Q: The target is a DUF6626 family protein from Spiribacter sp. SP10B, possibly one domain of it, and the binder is a nanobody.

Target: MEKEMAINFLDEVYTQLEQLDLVSSRREFCEQWLGRAEGYVRTLRFYRYQPSVDVLSVLANRLDHYARHFSKSDVVVQERLETLKGDCWRDIEQRSRLAWMRAEASRSRERRQGDDVETQYKESMNG

Starting nanobody: QVQLQESGGGLVQAGGSLRLSCAASGNLLDFTYTGWYRQAPGKEREFVAAIGRKGIAYYADSVKGRFTISRDNAKNTVYLQMNSLKPEDTAVYYCASDFDDYWGQGTQVTVSS

Structure prediction before any mutation:
């Protein structure tokens, strides 16, 4: 059973772009739509990595570019491209939210550790 | 710098046909899509048709069924076959590559009643 991963999203995007004649090869997809070398997706799959935020941002902007062109030629194609773009930004937003939560948790631990050091420091000075 | 050159425009009676050609100084296969836009006097430029490298074509609703876009890679040329022409089709027709990133000089199409 196929697992839902960010890598599966990139494969879906490639498939839809190929069907729309917007990309003719996986090399073109990586180079022109992701800003990466041809083996990028294979490397992500091998190491089980997620695409980076900057790659998702490049992809989202490329999707937006073509969605705007289809706005007056084929609304169904425009909507498909807008949906894929939205998925990119939702992934980016989720990662940003998680990073903020992790930073908040770290600051809370540092504040407790700083408070403990300050308390310990004050005690040694009084002693 | 890529230059696009349209040809085939002219005056035609309603119901008639014209075939426009777009040739480029560079290889049209370097572009994702090549196609046509048109601009009537006093109106905004509008999309007409586009064709991808593998031949998938898109058309504005106003021309579906009447216009056919095609490409001949050996001649490095994209064509717009315009049938059943109407006075509303009167416009300057522009060839464009990668939708609207590169433009030709335009060719006048005039459809008389």
């Amino acid at each position: 059973m196929e697992k839902e991963m960010a890598i599966n999203f990139l494969d879906e995007v490639y498939t839809q772009l190929e069907q729309l004649d917007l990309v003719s090869s996986r090399r073109e997809f990586c180079e022109q739509w992701l800003g990466r070398a041809e083996g990028y997706v294979r490397t992500l799959r091998f190491y089980r990595y997620q695409p980076s935020v900057d790659v998702l941002s490049v992809l989202a902007n490329r999707l937006d570019h073509y969605a705007r062109h289809f706005s007056k030629s084929d609304v169904v194609v425009q909507e498909r491209l807008e949906t894929l773009k939205g998925d990119c930004w939702r992934d980016i937003e989720q990662r940003s939210r998680l990073a903020w939560m992790r930073a908040e948790a770290s600051r809370s631990r540092e504040r407790r550790q700083g408070d403990d050091v300050e308390t310990q420091y004050k005690e040694s000075m009084n002693g | 710098q890529v230059q696009l050159q349209e040809s085939g425009g002219g005056l035609v009676q309603a119901g008639g046909s014209l075939r426009l050609s777009c040739a480029a100084s560079g290889n049209l296969l370097d572009f994702t899509y090549t196609g046509w836009y048109r601009q009537a006097p006093g109106k905004e430029r509008e999309f007409v048709a586009a064709i991808g490298r593998k031949g998938i074509a898109y058309y504005a609703d106003s021309v579906k069924g009447r216009f056919t876009i095609s490409r001949d890679n050996a001649k490095n040329t994209v064509y717009l076959q315009m049938n059943s022409l109407k006075p509303e089709d009167t416009a300057v027709y522009y060839c464009a590559s990668d939708f609207d990133d590169y433009w030709g000089q335009g060719t006048q199409v005039t459809v008389s009643s």

Where do they meet?

A: The structures and outcomes described here are all model predictions, plausible but untested by experiment. Numbering runs sequentially along each chain. The site comprises the target's loop from Asp21 to Ser25, its flanking helices, and a helical stretch bearing His65, Tyr66, His69 and Phe70. The nanobody's CDR2 loop holds target Asp21 through backbone hydrogen bonds from residues 53 to 56. CDR1 lies against target Leu22, and CDR3 reaches the aromatic helical face.

Q: What happens on changing phenylalanine 99 to alanine?

A: This CDR3 ring rests against target Tyr66, His69 and Phe70. The calculation disfavors the variant and finds no reliable placement for it, plausibly because this version of the interface depends on that aromatic packing. The starting sequence remains the working design.

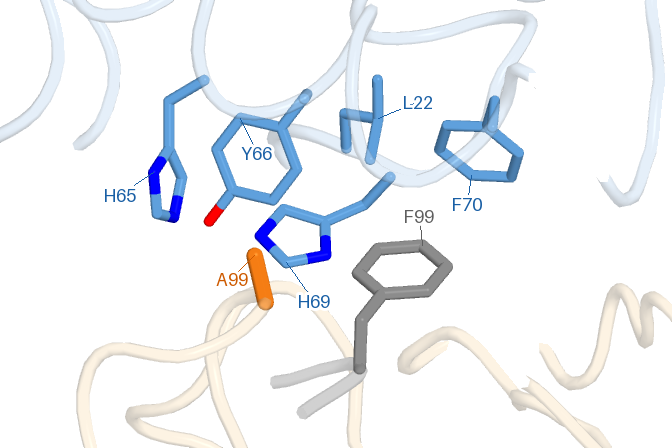
Binder phenylalanine 99 to alanine, with the old side chain gray, the new one orange, and target residues including Tyr66, His69 and Phe70 blue. Only one of the repeated predictions is pictured each time, with dashes for its possible hydrogen bonds; only those that persist from model to model count as bonds in the text.

Q: How about leucine 29 to phenylalanine with arginine 53 to tyrosine?

A: Binder Leu29 has no consistent partner, while Arg53 makes a backbone hydrogen bond to target Asp21 and a salt bridge to Glu28. The modelled interface improves, and both substitutions enter the working design. Phe29 lies against target Arg27, Glu28 and Gln32; Tyr53 keeps the backbone bond and meets target Ser24. Binder Thr32 shifts from target Leu22 and Tyr66 to Val23 and Glu28, hydrogen bonding to the latter. Added packing may outweigh the lost salt bridge, though neither substitution can be credited alone.

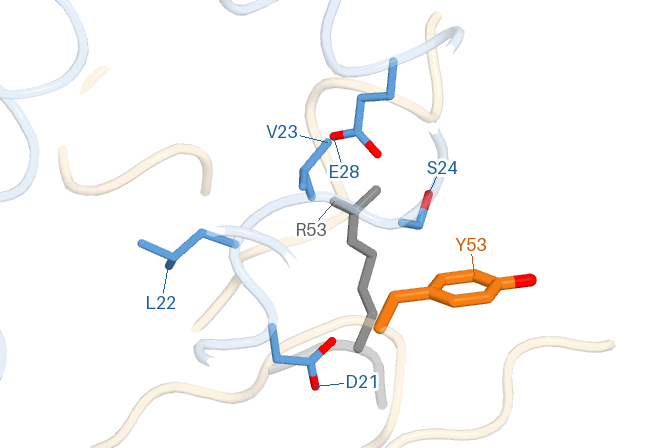
Binder arginine 53 to tyrosine, near target Asp21, Ser24 and Glu28.

Q: And tyrosine 33 to phenylalanine with tyrosine 58 to lysine?

A: Binder Tyr33 now sits among target Leu22, Tyr66, His69 and Phe70, hydrogen bonding to His69. Binder Tyr58 bonds to the target's Leu20 backbone and touches its Phe70. The pair is strongly disfavored, with no dependable pose. Losing both hydroxyls and a ring probably removes important anchoring, but the effects cannot be separated.

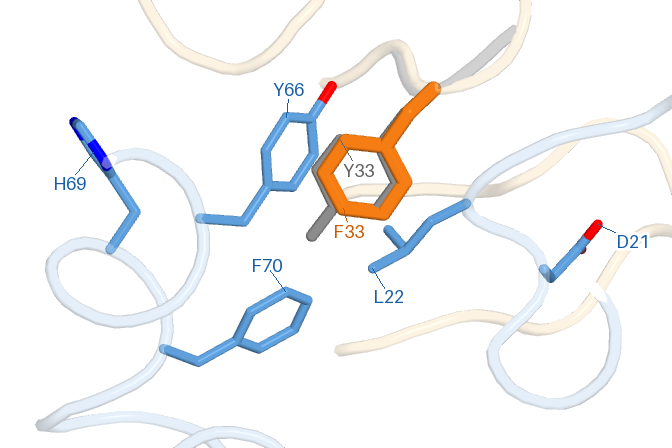
Binder tyrosine 33 to phenylalanine, among target Leu22, Tyr66, His69 and Phe70.

Q: What about aspartate 30 to isoleucine with tyrosine 33 to lysine?

A: Binder Asp30 only grazes target Gln32, whereas Tyr33 has the aromatic contacts just described. The modelled interface deteriorates. Ile30 finds no lasting partner. Lys33 bonds to the target's Leu22 backbone, touches its Leu22 and Tyr66, and forms a salt bridge with its Glu28. That charge pair may not repay the lost contacts with target His69 and Phe70, although the isoleucine could also contribute.

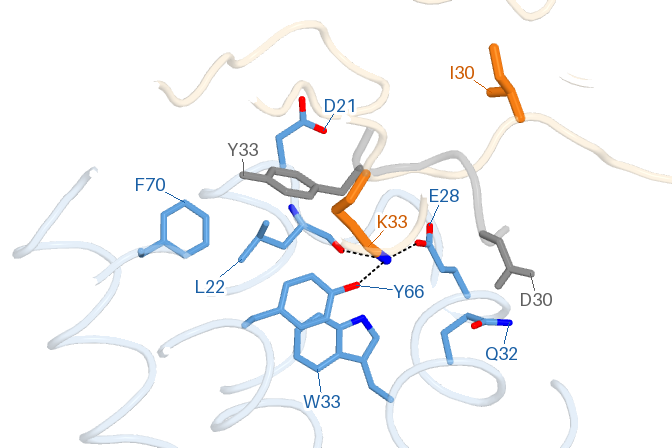
Binder tyrosine 33 to lysine and aspartate 30 to isoleucine, with target Leu22, Glu28, Gln32 and Tyr66.

Q: What does glycine 52 to tyrosine do?

A: Binder Gly52 brushes target Asp21, just ahead of the CDR2 backbone bonds. The calculation heavily disfavors this variant and cannot place it confidently. A large ring may crowd the loop or alter a backbone shape that glycine adopts easily.

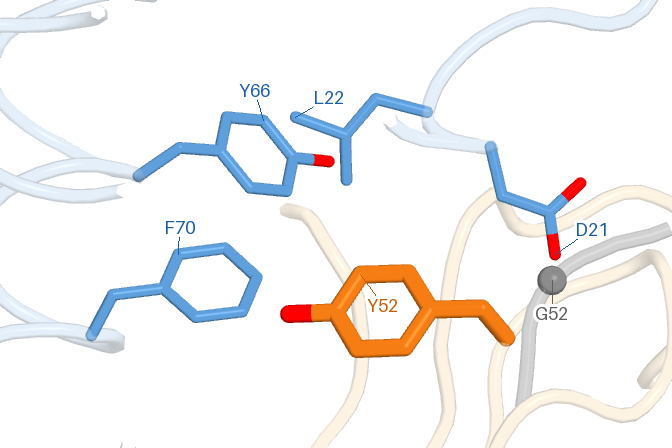
Binder glycine 52 to tyrosine, near target Asp21 and Leu22.

Q: And phenylalanine 29 to asparagine?

A: The ring covers target Arg27, Glu28 and Gln32. The modelled interface deteriorates sharply, leaving no trustworthy pose. A short polar amide is probably a poor replacement for a broad surface lying along these long side chains.

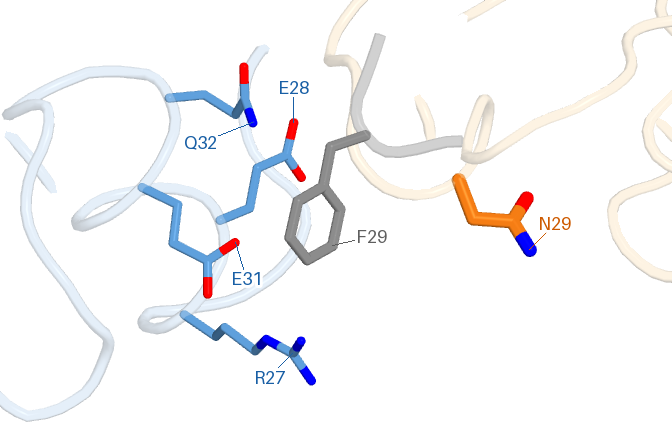
Binder phenylalanine 29 to asparagine, overlaid on the earlier pose beside target Arg27, Glu28 and Gln32.

Q: How does glycine 52 to glutamate fare with phenylalanine 99 to tyrosine?

A: Binder Gly52 skims target Asp21, and binder Phe99 now contacts target His65, Arg68 and His69. This variant is strongly disfavored, and its placement is uncertain. Glutamate could crowd CDR2 or repel target Asp21, but the added hydroxyl at 99 may matter too.

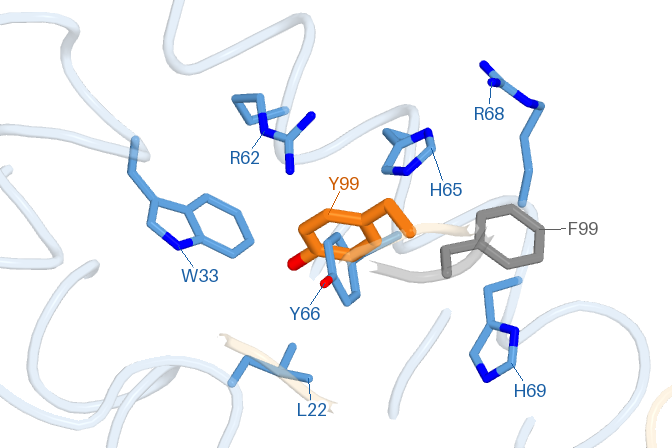
Binder phenylalanine 99 to tyrosine, overlaid on the earlier pose near target His65, Arg68 and His69.

Q: What about isoleucine 56 to glutamate?

A: Binder Ile56 leans on target Asp21 and hydrogen bonds to it through the backbone. The calculation disfavors the change by a wide margin, and no convincing pose emerges. The likely problem is a negative charge beside the very aspartate that CDR2 holds.

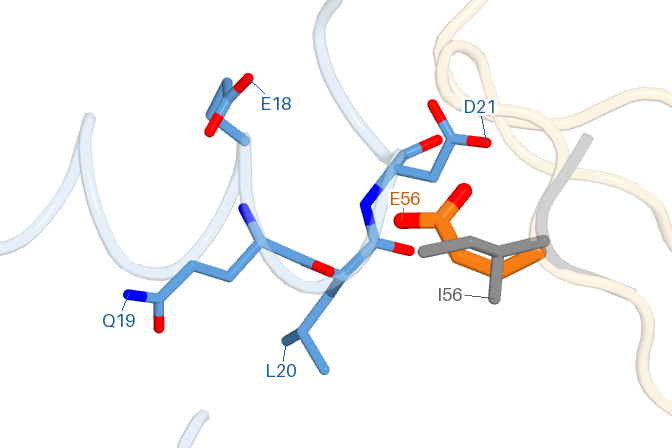
Binder isoleucine 56 to glutamate, overlaid on the earlier pose beside target Glu18 and Asp21.

Q: And aspartate 98 to asparagine?

A: Asp98, in CDR3, forms a salt bridge with target Arg62, a backbone hydrogen bond to His65, and both packing and a hydrogen bond with Tyr66. The variant is favored and becomes the working design. Asn98 instead touches and hydrogen bonds to target Gln32. Binder Tyr58 gains target Asp74 and Val77, and binder Asp61 bonds backbone to backbone with target Lys72, while some CDR1 packing disappears. Removing the charge seems to let the nanobody settle differently, though no single contact explains the gain.

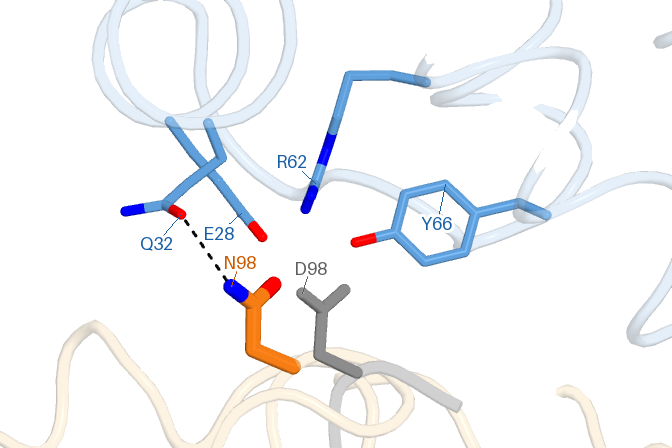
Binder aspartate 98 to asparagine, with target Gln32, Arg62 and Tyr66.

Q: What comes of phenylalanine 29 to glutamate with glycine 52 to arginine?

A: Binder Phe29 now rests on target Arg27, and Gly52 still grazes target Asp21. The modelled interface deteriorates. Glu29 makes a salt bridge to target Arg27 and a hydrogen bond to Ser25, while Arg52 bonds to the target's Leu20 backbone and touches its Asp21. A large residue at 52 can therefore be accommodated in some settings. However, binder Thr32, Tyr33 and Tyr37 lose contacts with target Glu28, Leu22 and His69 respectively, which may cost more than the new polar bonds supply.

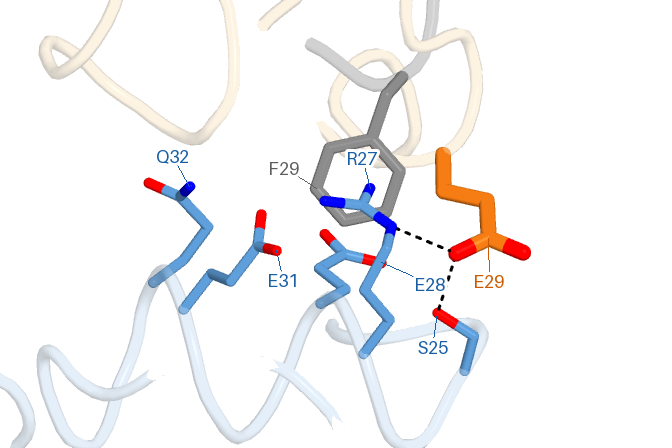
Binder phenylalanine 29 to glutamate, near target Ser25 and Arg27.

Q: How about phenylalanine 29 to tyrosine with tyrosine 33 to serine?

A: Binder Phe29 touches target Arg27; binder Tyr33 touches target Leu22 and hydrogen bonds to His69. The calculation sees little difference, so the working design stays. Tyr29 spans target Arg27 and Glu28 and bonds to Glu31, while Ser33 bonds to the target's Leu22 backbone. A gain at one position might offset a loss at the other, or both might be neutral.

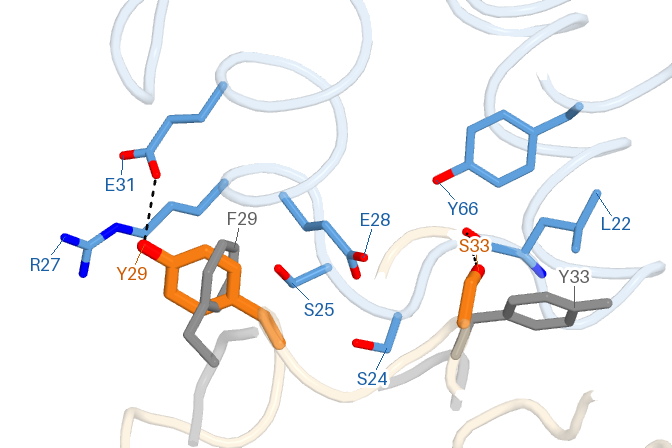
Binder phenylalanine 29 to tyrosine and tyrosine 33 to serine, with target Leu22, Arg27, Glu28 and Glu31.

Q: And glycine 52 to leucine?

A: The glycine makes only glancing contact with target Asp21. Leucine is strongly disfavored and yields no reliable pose. As with tyrosine, bulk without charge is enough to cause trouble, suggesting that a large side chain here disturbs the fit of CDR2.

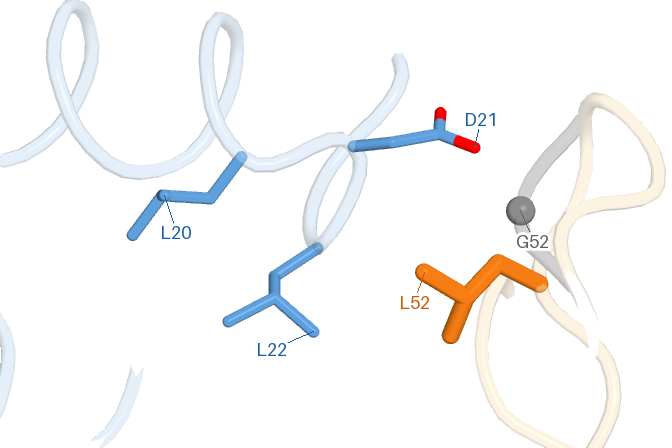
Binder glycine 52 to leucine, beside target Leu20, Asp21 and Leu22.

Q: What does tyrosine 53 to leucine do?

A: In the working design, Tyr53 makes a backbone hydrogen bond to target Asp21. The modelled interface deteriorates markedly. Leu53 keeps that same bond, so the contacts do not explain the result.

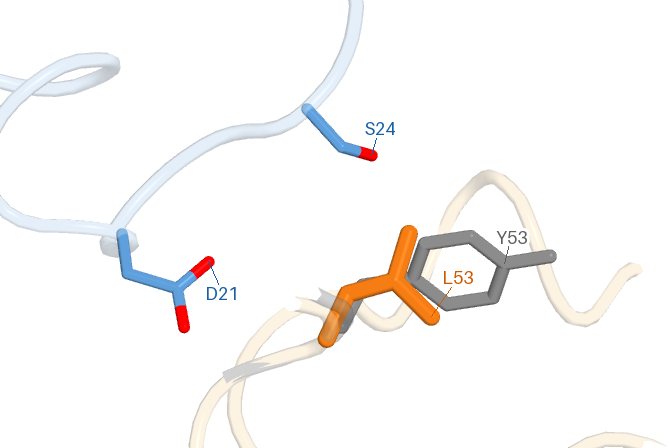
Binder tyrosine 53 to leucine, near target Asp21 and Ser24.

Q: What about tyrosine 58 to serine?

A: This tyrosine bonds to the target's Leu20 backbone and nestles against its Phe70, Asp74 and Val77. The calculation heavily disfavors the substitution. Ser58 scarcely reaches target Phe70 and Ser73, and the binder's framework Phe47 loses contact with that serine. The new side chain retains a hydroxyl but apparently lacks the reach and packing surface needed here.

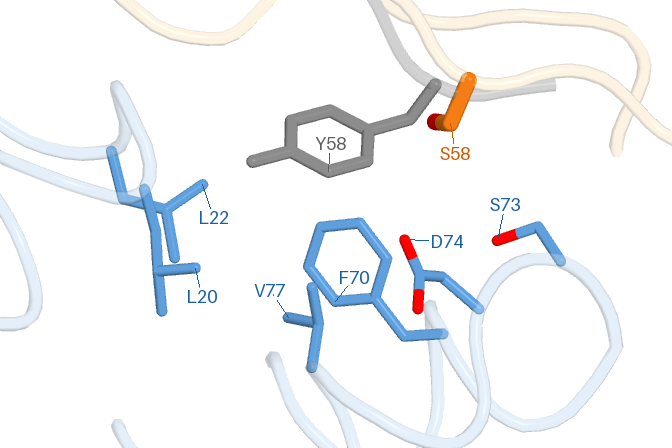
Binder tyrosine 58 to serine, with target Leu20, Phe70, Asp74 and Val77.

Q: And aspartate 100 to serine?

A: Binder Asp100 touches and hydrogen bonds to target His65. The outcome is essentially unchanged, and the substitution is not carried forward. Ser100 has no steady partner, and some hydrogen bonds elsewhere vanish, while binder Tyr53 regains target Ser24. The lost bonds appear to be dispensable or compensated.

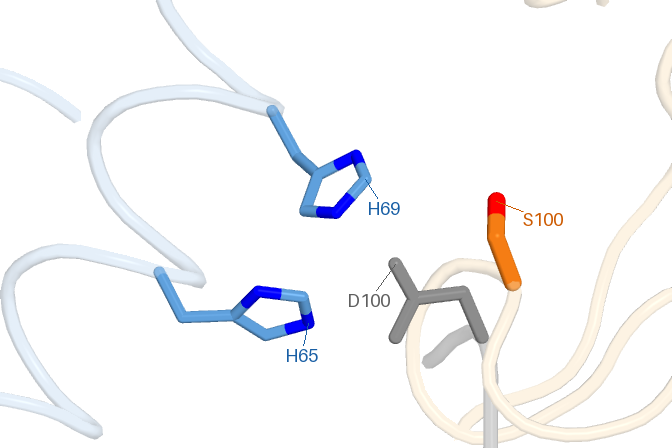
Binder aspartate 100 to serine, near target His65 and His69.

Q: How does phenylalanine 29 to leucine fare with tyrosine 33 to arginine?

A: The phenylalanine lies on target Arg27, and the tyrosine engages target Leu22 and His69. This variant is disfavored. Leu29 still touches target Arg27. Arg33 bonds to the target's Leu22 backbone, contacts its Leu22 and Trp33, and pairs with its Glu28, but also approaches its Arg62. That repulsion or the loss of either ring could be responsible.

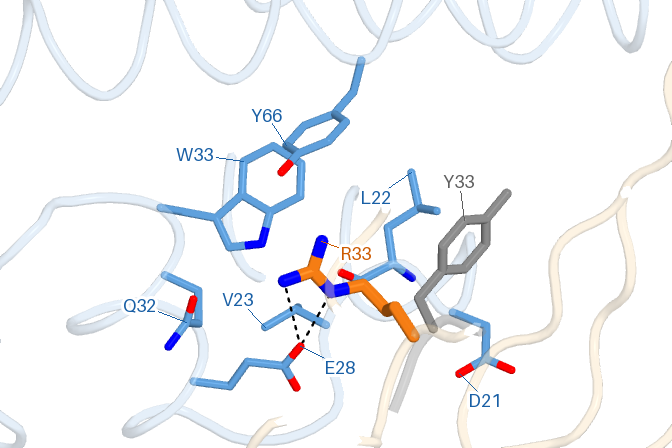
Binder tyrosine 33 to arginine, with target Leu22, Glu28 and Trp33.

Q: What does phenylalanine 99 to alanine do in the present working design?

A: The ring now sits among target Leu22, Trp33, Tyr66, His69 and Phe70. The modelled interface improves greatly, making this the working design. Ala99 fits against target His65, Tyr66 and His69. Binder Phe29, Tyr33 and Tyr53 regain target Gln32, Tyr66 and Ser24 respectively, although binder Tyr58 gives up target Asp74 and Val77, and the backbone bond to target Lys72 goes.

The same substitution is disfavored in the starting sequence. With positions 29, 53 and 98 changed, the ring may no longer be needed as an anchor and may instead keep the other loops from seating well.

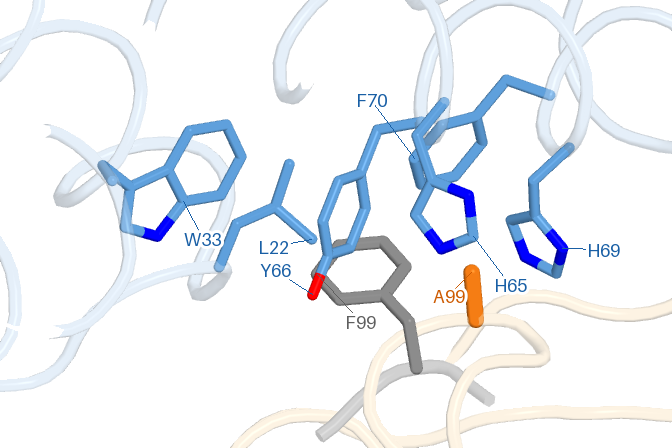
Binder phenylalanine 99 to alanine, among target Trp33, His65, Tyr66 and His69.

Q: Which design comes out best overall?

A: The one combining leucine 29 to phenylalanine, arginine 53 to tyrosine, aspartate 98 to asparagine and phenylalanine 99 to alanine. It is strongly favored over the start, and its interface is predicted with confidence.

Final nanobody: QVQLQESGGGLVQAGGSLRLSCAASGNLFDFTYTGWYRQAPGKEREFVAAIGYKGIAYYADSVKGRFTISRDNAKNTVYLQMNSLKPEDTAVYYCASNADDYWGQGTQVTVSS

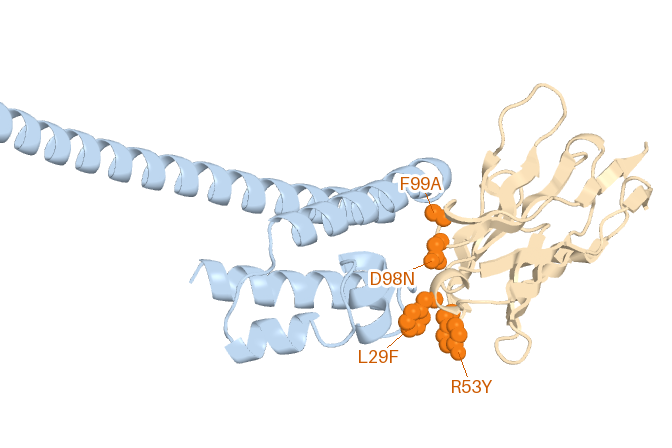
The whole final complex, with the target pale blue, the binder pale orange, and side chains that differ from the start as orange spheres.

Q: What does this target want from a binder?

A: The predictions favor a CDR2 backbone wrapped around target Asp21, with glycine at 52, tyrosine over leucine at 53, and isoleucine over glutamate at 56. Binder Lys54 adds a salt bridge to target Glu18. At 58 they favor tyrosine, which both reaches the target's Leu20 backbone and covers its Phe70.

In CDR1, they favor an aromatic ring at 29 along target Arg27 and Glu28. Tyrosine at 33 suits the target's Leu22, Tyr66, His69 and Phe70 patch, although serine is tolerated alongside tyrosine at 29. In CDR3, they favor neutral asparagine at 98 and, once the other substitutions are present, small alanine at 99. Position 100 appears more permissive.

They argue against bulk at 52, negative charge beside target Asp21, and short polar residues such as asparagine at 29 or serine at 58. Variants that trade the rings at 29 or 33 for charged residues are also disfavored, even with new salt bridges, though each carries a second substitution.